# Reading an Antibody Interface on a Cysteine-Rich Domain

The most distinctive residue of this site is a phenylalanine that directly follows a cysteine-glycine-cysteine stretch. It belongs to the cysteine-rich VLP domain-containing protein from Lachnospiraceae, and the binder is an antibody Fv with one heavy-chain and one light-chain variable domain. The poses and rankings below all come out of structure prediction; nobody has measured them, and whether any of these designs really binds is unknown.

Target sequence: MPRTEKQGGRICRRCLLYEMAESAEYQNVYAYIEGLDDEIRAPKALYEKRLSCCKSCGMLLSGMCRACGCFVELRAAIAANRCPYEKWQR

Starting design, heavy-chain then light-chain: VH: QVQLVQSGAEVKKPGASVKLSCKASGYNFTFYFMHWVRQAPGQSLEWLGWISPLAGVAQYSQKFQDRVTITRDTSARTSYMELSSLRSGDTAVYFCARLFNFIDGSPLDYWGKGTLVTVSS VL: DIQMTQSPDSLAVSLGERATINCKSSQSLLPYGSGYYSLAWYQQKPGQPPKVLIYWASKRASGVPDRFSASGSGTDFTLTISSLQAADVAVYYCHQSLPNPWTFGQGTKVEIK

Here is the predicted structure of the unmutated complex.
């Protein structure tokens, strides 16, 4: 995950995790994604497609889906996962 | 290790509410989802809902949506389940259980010992 | 809601013999592509919470003996205990975890004959 510059002094409500200021809580999510086995990990193209769906979804709030209670990057990174509200099928 | 310690047995009258607790230890409480499941005497297990302790977002079984509230206190590493408008059919053992990980189909790998709630006049 | 129906409701098996429990879902649990079946098997002894034995239809959980195995696809699933031991006397539940609600079978009580 690329590390971007810190944003101006407000929390980005519509950001994904990699766009937000670091905290210990969000670092656990990054560590989990980085540690996924290749067999479990979604291919890069699939992952990016899923994130694109979540980025434009009205349920996104500060990297989390208000509907599923997950960080969208975490759920999207697992190839076998699905959106429980069917905003992405694959 | 992982331990889920649940609050003690409750006796309630119909129409009352009950709020049960589940204190977690031995793992990163905020990272793993917590589920609540009940079991009436001699019956099968019935899923009530889950909470993401990190996000504080909960989902409920449609059957219980009007009466159940699942919350958490991250500093206390504790999840709570409140069931309102109790009736005799709510007599059951109520379990909390941790979801193993975030891969779909993952099981509930650690369970509390359960809390008996008895609803009688 | 997805109904999960187990058979039989109770089962008496001699020590060392095979026990077989069936579970049928009211809807297909077939996953997308290379996804996993959202089906698990739990063991519950009196006065204890359930304990996971199998998940993803066939994957044994950590610490579960090899005599436990499971298979199935679509709507039909089977748990097998290849050589019943005294410690295996319990109620067994199948469980599906597709969103929402999660549902359990009615349980199968396994006893020694």
């Amino acid at each position: 995950m690329p590390r971007t510059e810190k944003q101006g002094g407000r929390i980005c409500r519509r950001c994904l995790l990699y766009e937000m200021a670091e905290s210990a809580e969000y670092q656990n999510v990054y560590a989990y994604i980085e540690g996924l086995d290749d067999e479990i990990r979604a291919p890069k193209a699939l992952y990016e497609k899923r994130l694109s769906c979540c980025k434009s979804c009205g349920m996104l709030l500060s990297g989390m889906c208000r509907a599923c209670g997950c960080f969208v990057e975490l759920r999207a990174a697992i190839a076998a996962n699905r959106c429980p509200y069917e905003k992405w099928q694959r | 290790q992982v331990q889920l310690v649940q609050s003690g047995a409750e006796v309630k009258k119909p129409g009352a509410s009950v709020k049960l607790s589940c204190k977690a230890s031995g793992y990163n409480f905020t990272f793993y989802f917590m589920h609540w499941v009940r079991q009436a005497p001699g019956q099968s297990l019935e899923w009530l809902g889950w909470i993401s302790p990190l996000a504080g977002v909960a989902q409920y079984s449609q059957k219980f949506q009007d009466r159940v509230t699942i919350t958490r206190d991250t500093s206390a590493r504790t999840s709570y389940m409140e069931l309102s408008s109790l009736r005799s059919g709510d007599t059951a053992v109520y379990f909390c259980a941790r979801l193993f990980n975030f891969i779909d189909g993952s099981p509930l790998d650690y369970w509390g010992k359960g809390t008996l709630v008895t609803v009688s006049s | 809601d997805i109904q999960m129906t187990q058979s039989p409701d109770s089962l008496a098996v001699s020590l060392g013999e095979r026990a077989t429990i069936n579970c049928k879902s009211s809807q297909s649990l077939l996953p997308y592509g290379s996804g996993y079946y959202s089906l698990a098997w739990y063991q519950q002894k009196p006065g204890q919470p359930p304990k996971v034995l199998i998940y993803w239809a066939s994957k044994r959980a950590s610490g579960v003996p090899d005599r436990f195995s499971a298979s199935g696809s679509g709507t039909d699933f089977t748990l097998t205990i290849s050589s019943l031991q005294a410690a295996d006397v319990a109620v067994y539940y199948c469980h599906q975890s597709l969103p929402n609600p999660w549902t359990f079978g009615q349980g199968t009580k396994v006893e020694i004959k």

Residues are numbered sequentially along each chain. The distinctive phenylalanine is target F71, just after C68, G69 and C70. In the starting design, heavy-chain L54 packs against it and against target E25. Heavy-chain F31 lies on target N28, V29 and Y32, while heavy-chain D104 forms a salt bridge with target R75. The light-chain sits at the edge, near target A80, R82, P84 and Q89. This design is the first baseline; each round is compared with the best design so far.

## The glycine patch and the light-chain edge

What happens if two aromatic residues shrink together, with F33V in CDR-H1 of the heavy-chain and Y32S in CDR-L1 of the light-chain?

Result: the pair performs level with the baseline in silico, and the baseline stays. Heavy-chain F33 packs on target G69 and C70, whereas V33 only grazes G69. Light-chain Y32 packs on target R82 and Q89; S32 instead makes a hydrogen bond to R82 through its own backbone. New packing by heavy-chain S52 on target M64, V57 on L61 and F100 on Y32 may offset the lost bulk.

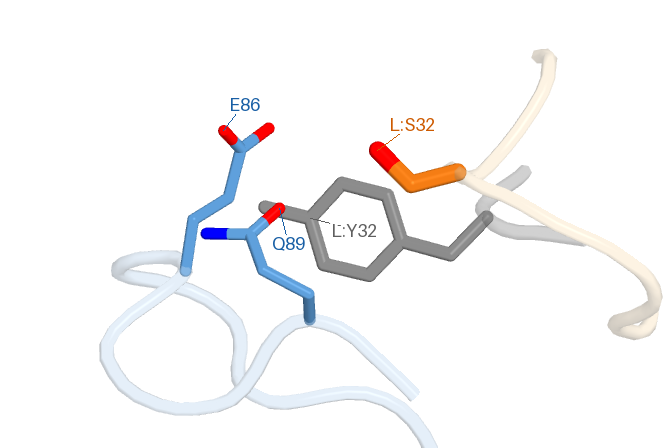
Light-chain Y32S near target E86 and Q89, with the old side chain in gray, the new one in orange, target residues in blue, and the old binder laid onto the new pose. Here and below, any dashes link polar atoms that lie close in one sampled model; the text goes by what most predictions agree on, which may be fewer bonds.

What if heavy-chain W50L, in CDR-H2, is combined with light-chain Y36F, in CDR-L1?

Result: no real difference is predicted, so neither substitution is carried forward. Heavy-chain W50 packs on target G69, while L50 makes only slight contact with M64 and G69. Light-chain F36 keeps the packing on target A80 that Y36 had, plausibly because the aromatic ring remains and only the hydroxyl goes.

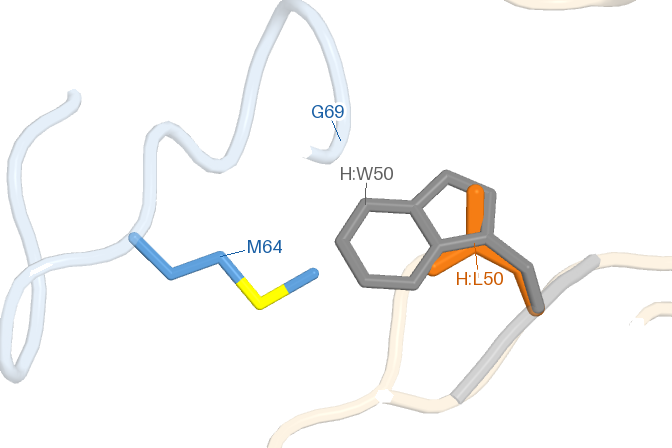
Heavy-chain W50L near target M64 and G69, with the old binder laid onto the new pose.

## The first heavy-chain loop and its neighbor

How does the design respond to heavy-chain F31L in CDR-H1 together with V57G in CDR-H2?

Result: the pair underperforms the baseline in silico, and the baseline is kept. F31 starts out packed on target N28, V29 and Y32, while V57 has no steady contact. The model offers no pose for the variant that can be trusted, so its new contacts cannot be read. Losing an aromatic ring beside target Y32 may matter, but the two substitutions are not separated.

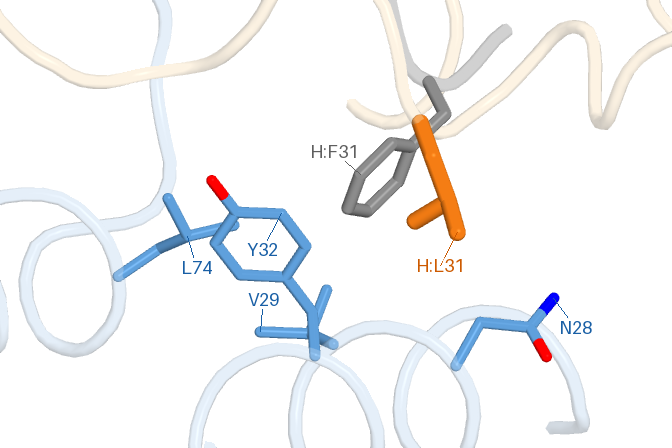
Heavy-chain F31L near target N28, V29, Y32 and L74.

## The tip of CDR-H2

What do four substitutions do at once: L54Y, A55L and A58T in heavy-chain CDR-H2, and P99L in light-chain CDR-L3?

Result: the set outperforms the baseline in silico by a wide margin, and all four become part of the new baseline. Heavy-chain L54 touches target E25 and F71; Y54 packs on K6, E25, S62, M64 and F71, and its side chain hydrogen-bonds to the backbone of S62. Heavy-chain A55 packs on target M64, and L55 adds L61. T58 has no steady contact, as with A58, and light-chain L99 loses the packing of P99 on P84. The whole pose shifts, bringing heavy-chain F102 onto target C70, F71 and L74. Greater size and a polar hydroxyl at the tip probably help, though no single substitution can claim the gain.

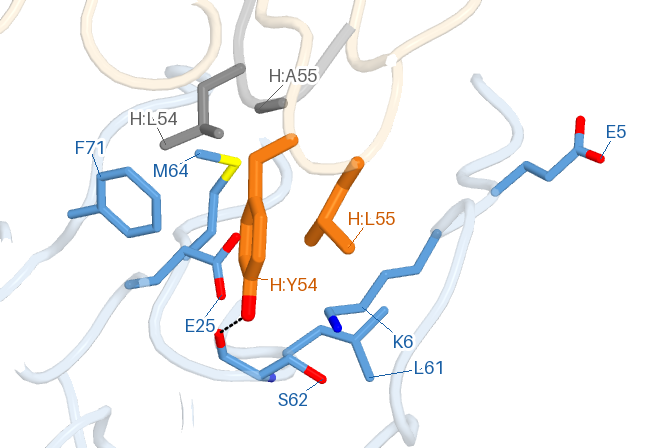
Heavy-chain L54Y and A55L near target E5, K6, E25, L61, S62, M64 and F71.

Can the new baseline take heavy-chain F33Y, S52G and L55I along with light-chain S34A?

Result: this combination is computed to be strongly unfavorable, and the baseline stands. Heavy-chain Y33 gains a side-chain hydrogen bond to the backbone of target C68 and still packs on G69. Against that, S52 gives up both its packing on G69 and its side-chain hydrogen bond to that residue's backbone, since glycine has no side chain to offer. I55 keeps target M64 but loses L61, Y54 loses its hydrogen bond to S62, and light-chain A34 makes only faint contact with A80. The share of each substitution is unknown.

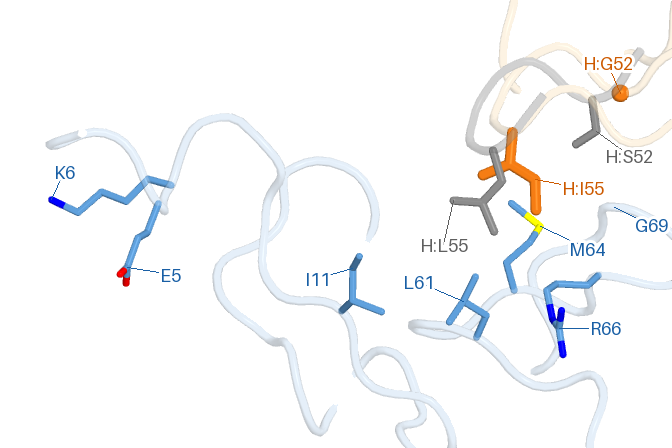
Heavy-chain L55I and S52G near target E5, K6, I11, L61, M64, R66 and G69.

What follows from heavy-chain Y54G in CDR-H2 plus D104R in CDR-H3?

Result: the double variant falls far below the baseline in silico and is set aside. Y54 is the broad contact on target K6, E25, S62, M64 and F71. D104 holds target R75 by a salt bridge, reaches the backbone of R82 with its side chain, and hydrogen-bonds to N81 through its own backbone. No reliable pose emerges for the variant. Arginine would put like charge near target R75, a likely problem, but the loss of the tyrosine is tested at the same time.

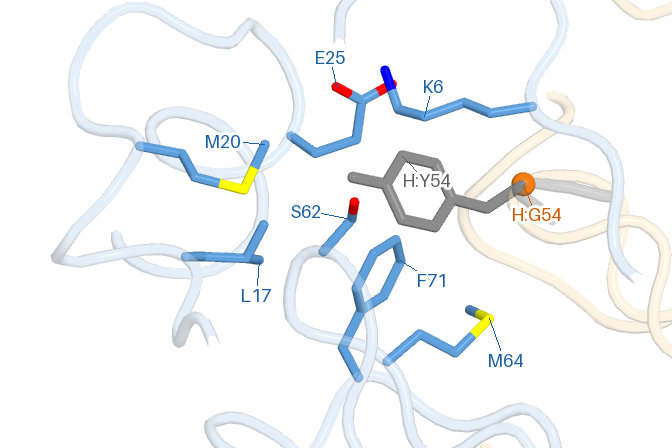
Heavy-chain Y54G near target K6, L17, M20, E25, S62, M64 and F71, with the variant laid onto the earlier design's pose.

What does heavy-chain L55S do on its own?

Result: it underperforms by a large margin in silico, leaving the baseline unchanged. S55 still packs on target M64 but no longer on L61. Elsewhere, heavy-chain F31 leaves target F71, V57 leaves R66, and Y54 loses its hydrogen bond to S62; a new one from light-chain S34 to R90 does not compensate. Serine is smaller and more polar than leucine, which probably suits this greasy contact poorly.

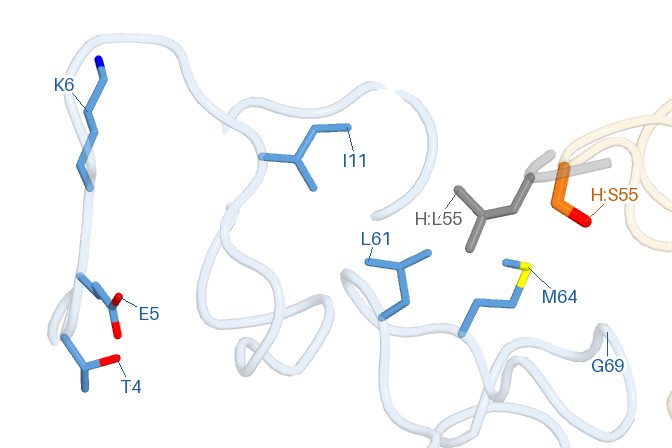
Heavy-chain L55S near target T4, E5, K6, I11, L61, M64 and G69.

## CDR-H3 against the phenylalanine

Heavy-chain F102 packs on target C70, F71 and L74. What if it becomes leucine, F102L, with nothing else changed?

Result: the substitution is computed to be very unfavorable, and the baseline holds. F102 also hydrogen-bonds to target N81 through its backbone. The variant has no dependable pose, so the lost contacts cannot be traced one by one. Leucine is greasy but not aromatic, which may be the shortfall.

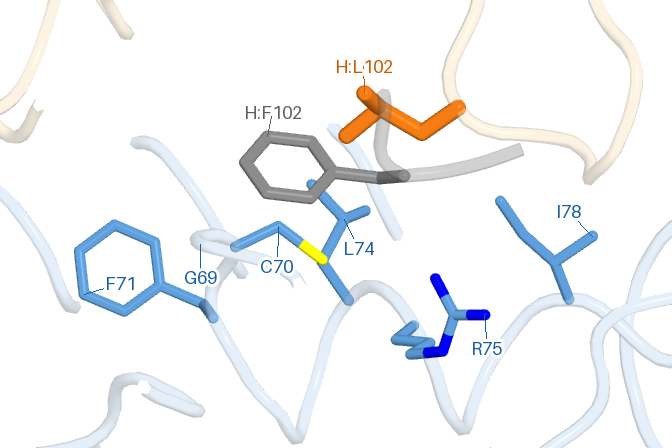
Heavy-chain F102L near target G69, C70, F71, L74, R75 and I78.

## Loop residues at the margins

What is the effect of heavy-chain N28T in CDR-H1 with light-chain N100H in CDR-L3?

Result: the pair outperforms the baseline in silico, and both substitutions are carried forward. Heavy-chain residue 28 only brushes target N28 before and after, and light-chain residue 100 has no steady contact either way. Heavy-chain F31 gains packing on target L74, but the contacts do not really explain the improvement.

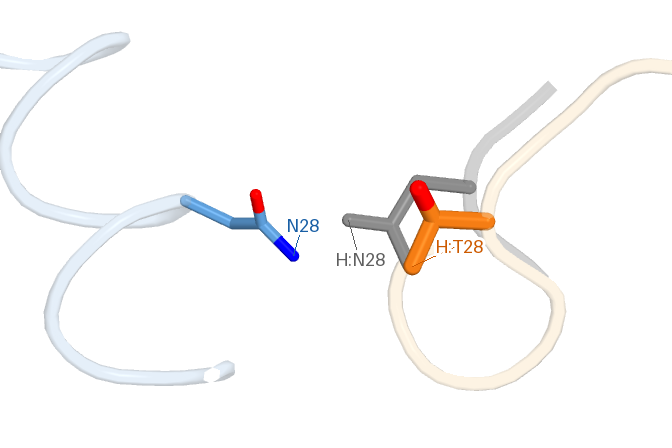
Heavy-chain N28T near target N28.

## CDR-H3 and CDR-H2 together

Can a larger aromatic replace heavy-chain F102, as F102W?

Result: it ranks about even with the baseline in silico, which therefore stays. W102 keeps the packing on target C70, F71 and L74 and the backbone hydrogen bond to N81. Light-chain P31 gains contact with target R82, while heavy-chain F31 and F100 both leave L74. Retained aromatic character would account for the tolerance.

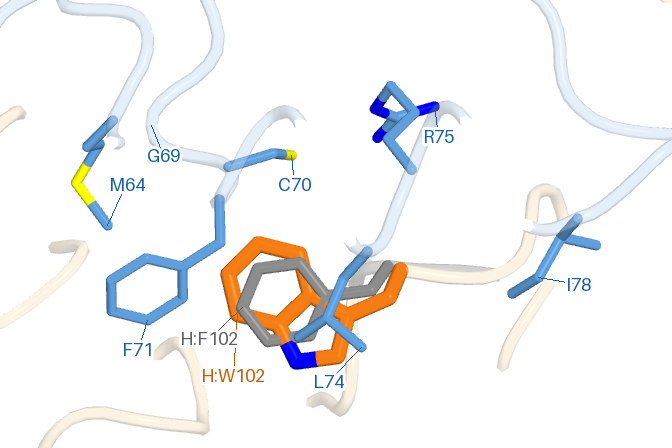
Heavy-chain F102W near target M64, G69, C70, F71, L74, R75 and I78.

What if heavy-chain Y54G, L55S and D104R are joined by light-chain K59T in CDR-L2?

Result: the group is predicted to be far inferior, and the baseline remains. The three heavy-chain residues contact target K6, E25, L61, S62, M64, F71, R75, N81 and R82 between them; light-chain K59 has no steady contact. Again there is no trustworthy pose. Loss of bulk and reversal of charge could both contribute, and this round cannot divide the blame.

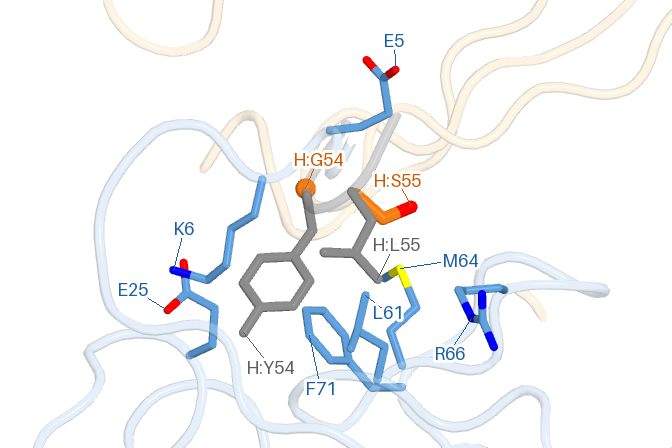
Heavy-chain L55S and Y54G near target E5, K6, E25, L61, M64, R66 and F71, with the variant laid onto the earlier design's pose.

How do heavy-chain S52N and G56I, both in CDR-H2, fare?

Result: they underperform heavily in silico, so the baseline is retained. N52 keeps the side-chain hydrogen bond to the backbone of target G69, but its packing moves from G69 to M64. I56 loses the light touch of G56 on E5. Nearby, Y54 comes away from target K6 and S62, and framework R72 loses its hydrogen bond to the backbone of E5. Added size may disturb the loop, though which substitution does so is unclear.

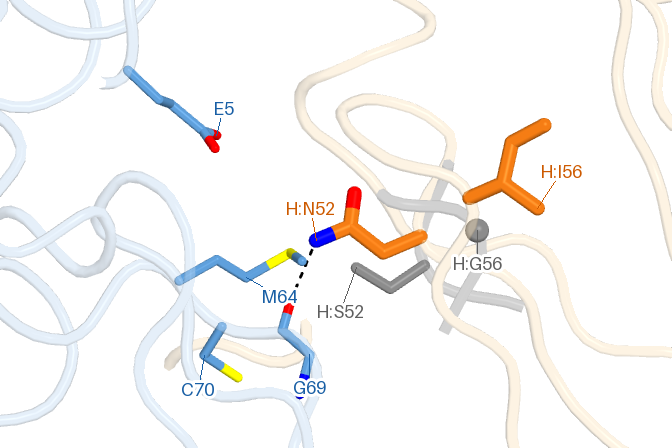
Heavy-chain S52N and G56I near target E5, M64, G69 and C70.

What about heavy-chain S52L with D104T?

Result: the pair is computed to be highly unfavorable and goes no further. S52 loses its hydrogen-bonding side chain and D104 its negative charge, which the salt bridge to target R75 needs. The predicted pose is too uncertain to show more, and the two effects stay entangled.

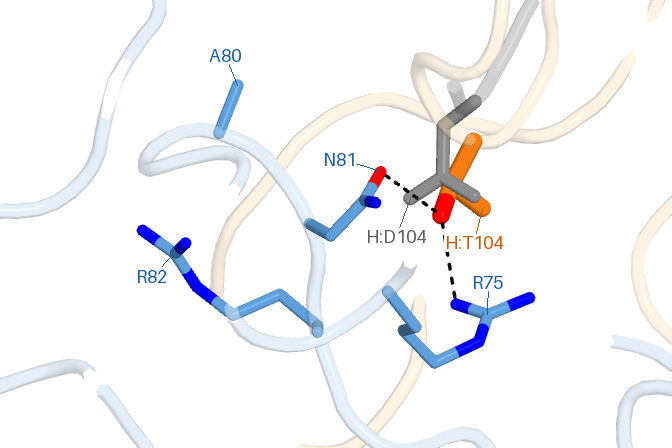
Heavy-chain D104T near target R75, A80, N81 and R82.

Does heavy-chain F102L behave differently against the newer baseline, which carries T28 and light-chain H100?

Result: no, it again falls far short in silico, and the baseline stays. The same packing on target C70, F71 and L74 is at stake, and once more no firm pose appears. The missing aromatic ring remains the likeliest reason.

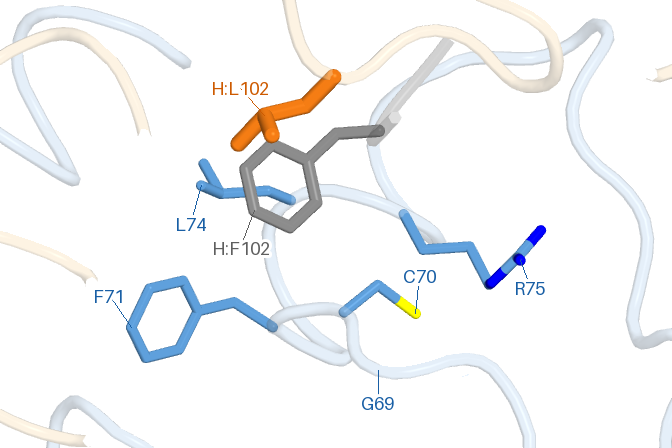
Heavy-chain F102L near target G69, C70, F71, L74 and R75.

What does heavy-chain L99G do near the start of CDR-H3?

Result: it outperforms the baseline in silico and is adopted. Neither L99 nor G99 has a steady target contact. The one recorded gain is a second backbone hydrogen bond from F102, to target R75. Glycine's flexibility may let the loop settle, but the contacts give only thin support.

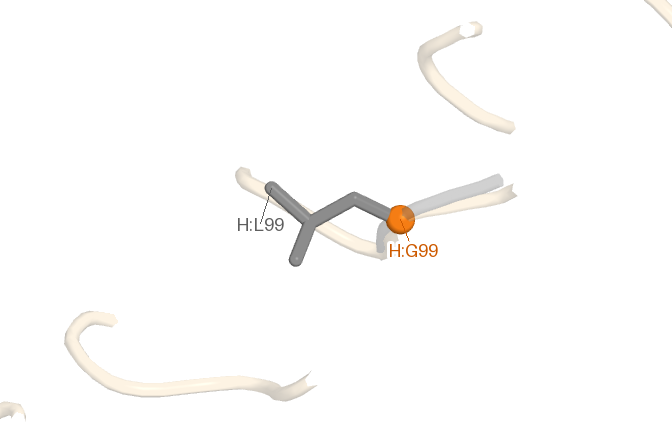
Heavy-chain L99G, with no target residue close enough to be drawn.

## What this target wants from a binder

The overall best design is the last baseline, predicted to be far better than the start. It carries heavy-chain N28T, L54Y, A55L, A58T and L99G, and light-chain P99L and N100H.

Final design, heavy-chain then light-chain: VH: QVQLVQSGAEVKKPGASVKLSCKASGYTFTFYFMHWVRQAPGQSLEWLGWISPYLGVTQYSQKFQDRVTITRDTSARTSYMELSSLRSGDTAVYFCARGFNFIDGSPLDYWGKGTLVTVSS VL: DIQMTQSPDSLAVSLGERATINCKSSQSLLPYGSGYYSLAWYQQKPGQPPKVLIYWASKRASGVPDRFSASGSGTDFTLTISSLQAADVAVYYCHQSLLHPWTFGQGTKVEIK

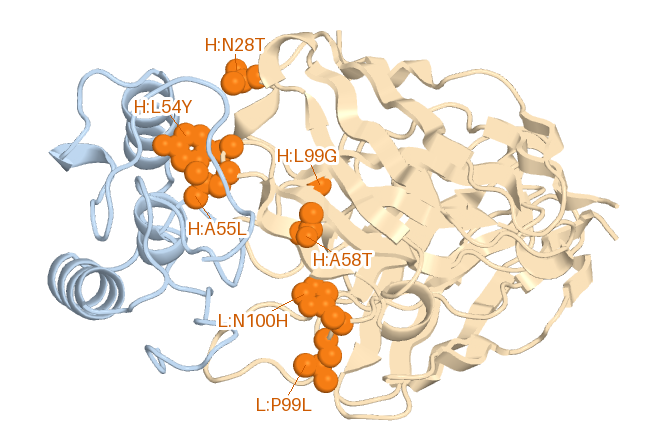
The whole final complex, with the target in pale blue, the binder in pale orange, and side chains that differ from the start as orange spheres.

The predictions favor an aromatic side chain at heavy-chain 102, against target C70, F71 and L74: tryptophan matches phenylalanine, while leucine fails twice on its own. They also favor a bulky, greasy residue at heavy-chain 55, over target L61 and M64, where serine alone is costly.

Other lessons are less certain because substitutions came together. Tyrosine at heavy-chain 54 makes the widest contact, and both sets that replace it with glycine do badly. An acid at heavy-chain 104 suits target R75; arginine and threonine appear only in failing combinations. Serine at heavy-chain 52 fits beside target G69, and glycine, asparagine and leucine there all feature in poor sets. Phenylalanine at heavy-chain 31 looks worth keeping.

The light-chain edge seems more forgiving, since Y32S and Y36F each sit in a pair that costs nothing. What to avoid, on these predictions, is trimming the CDR-H2 tip, removing the aromatic at 102, or placing positive charge opposite target R75.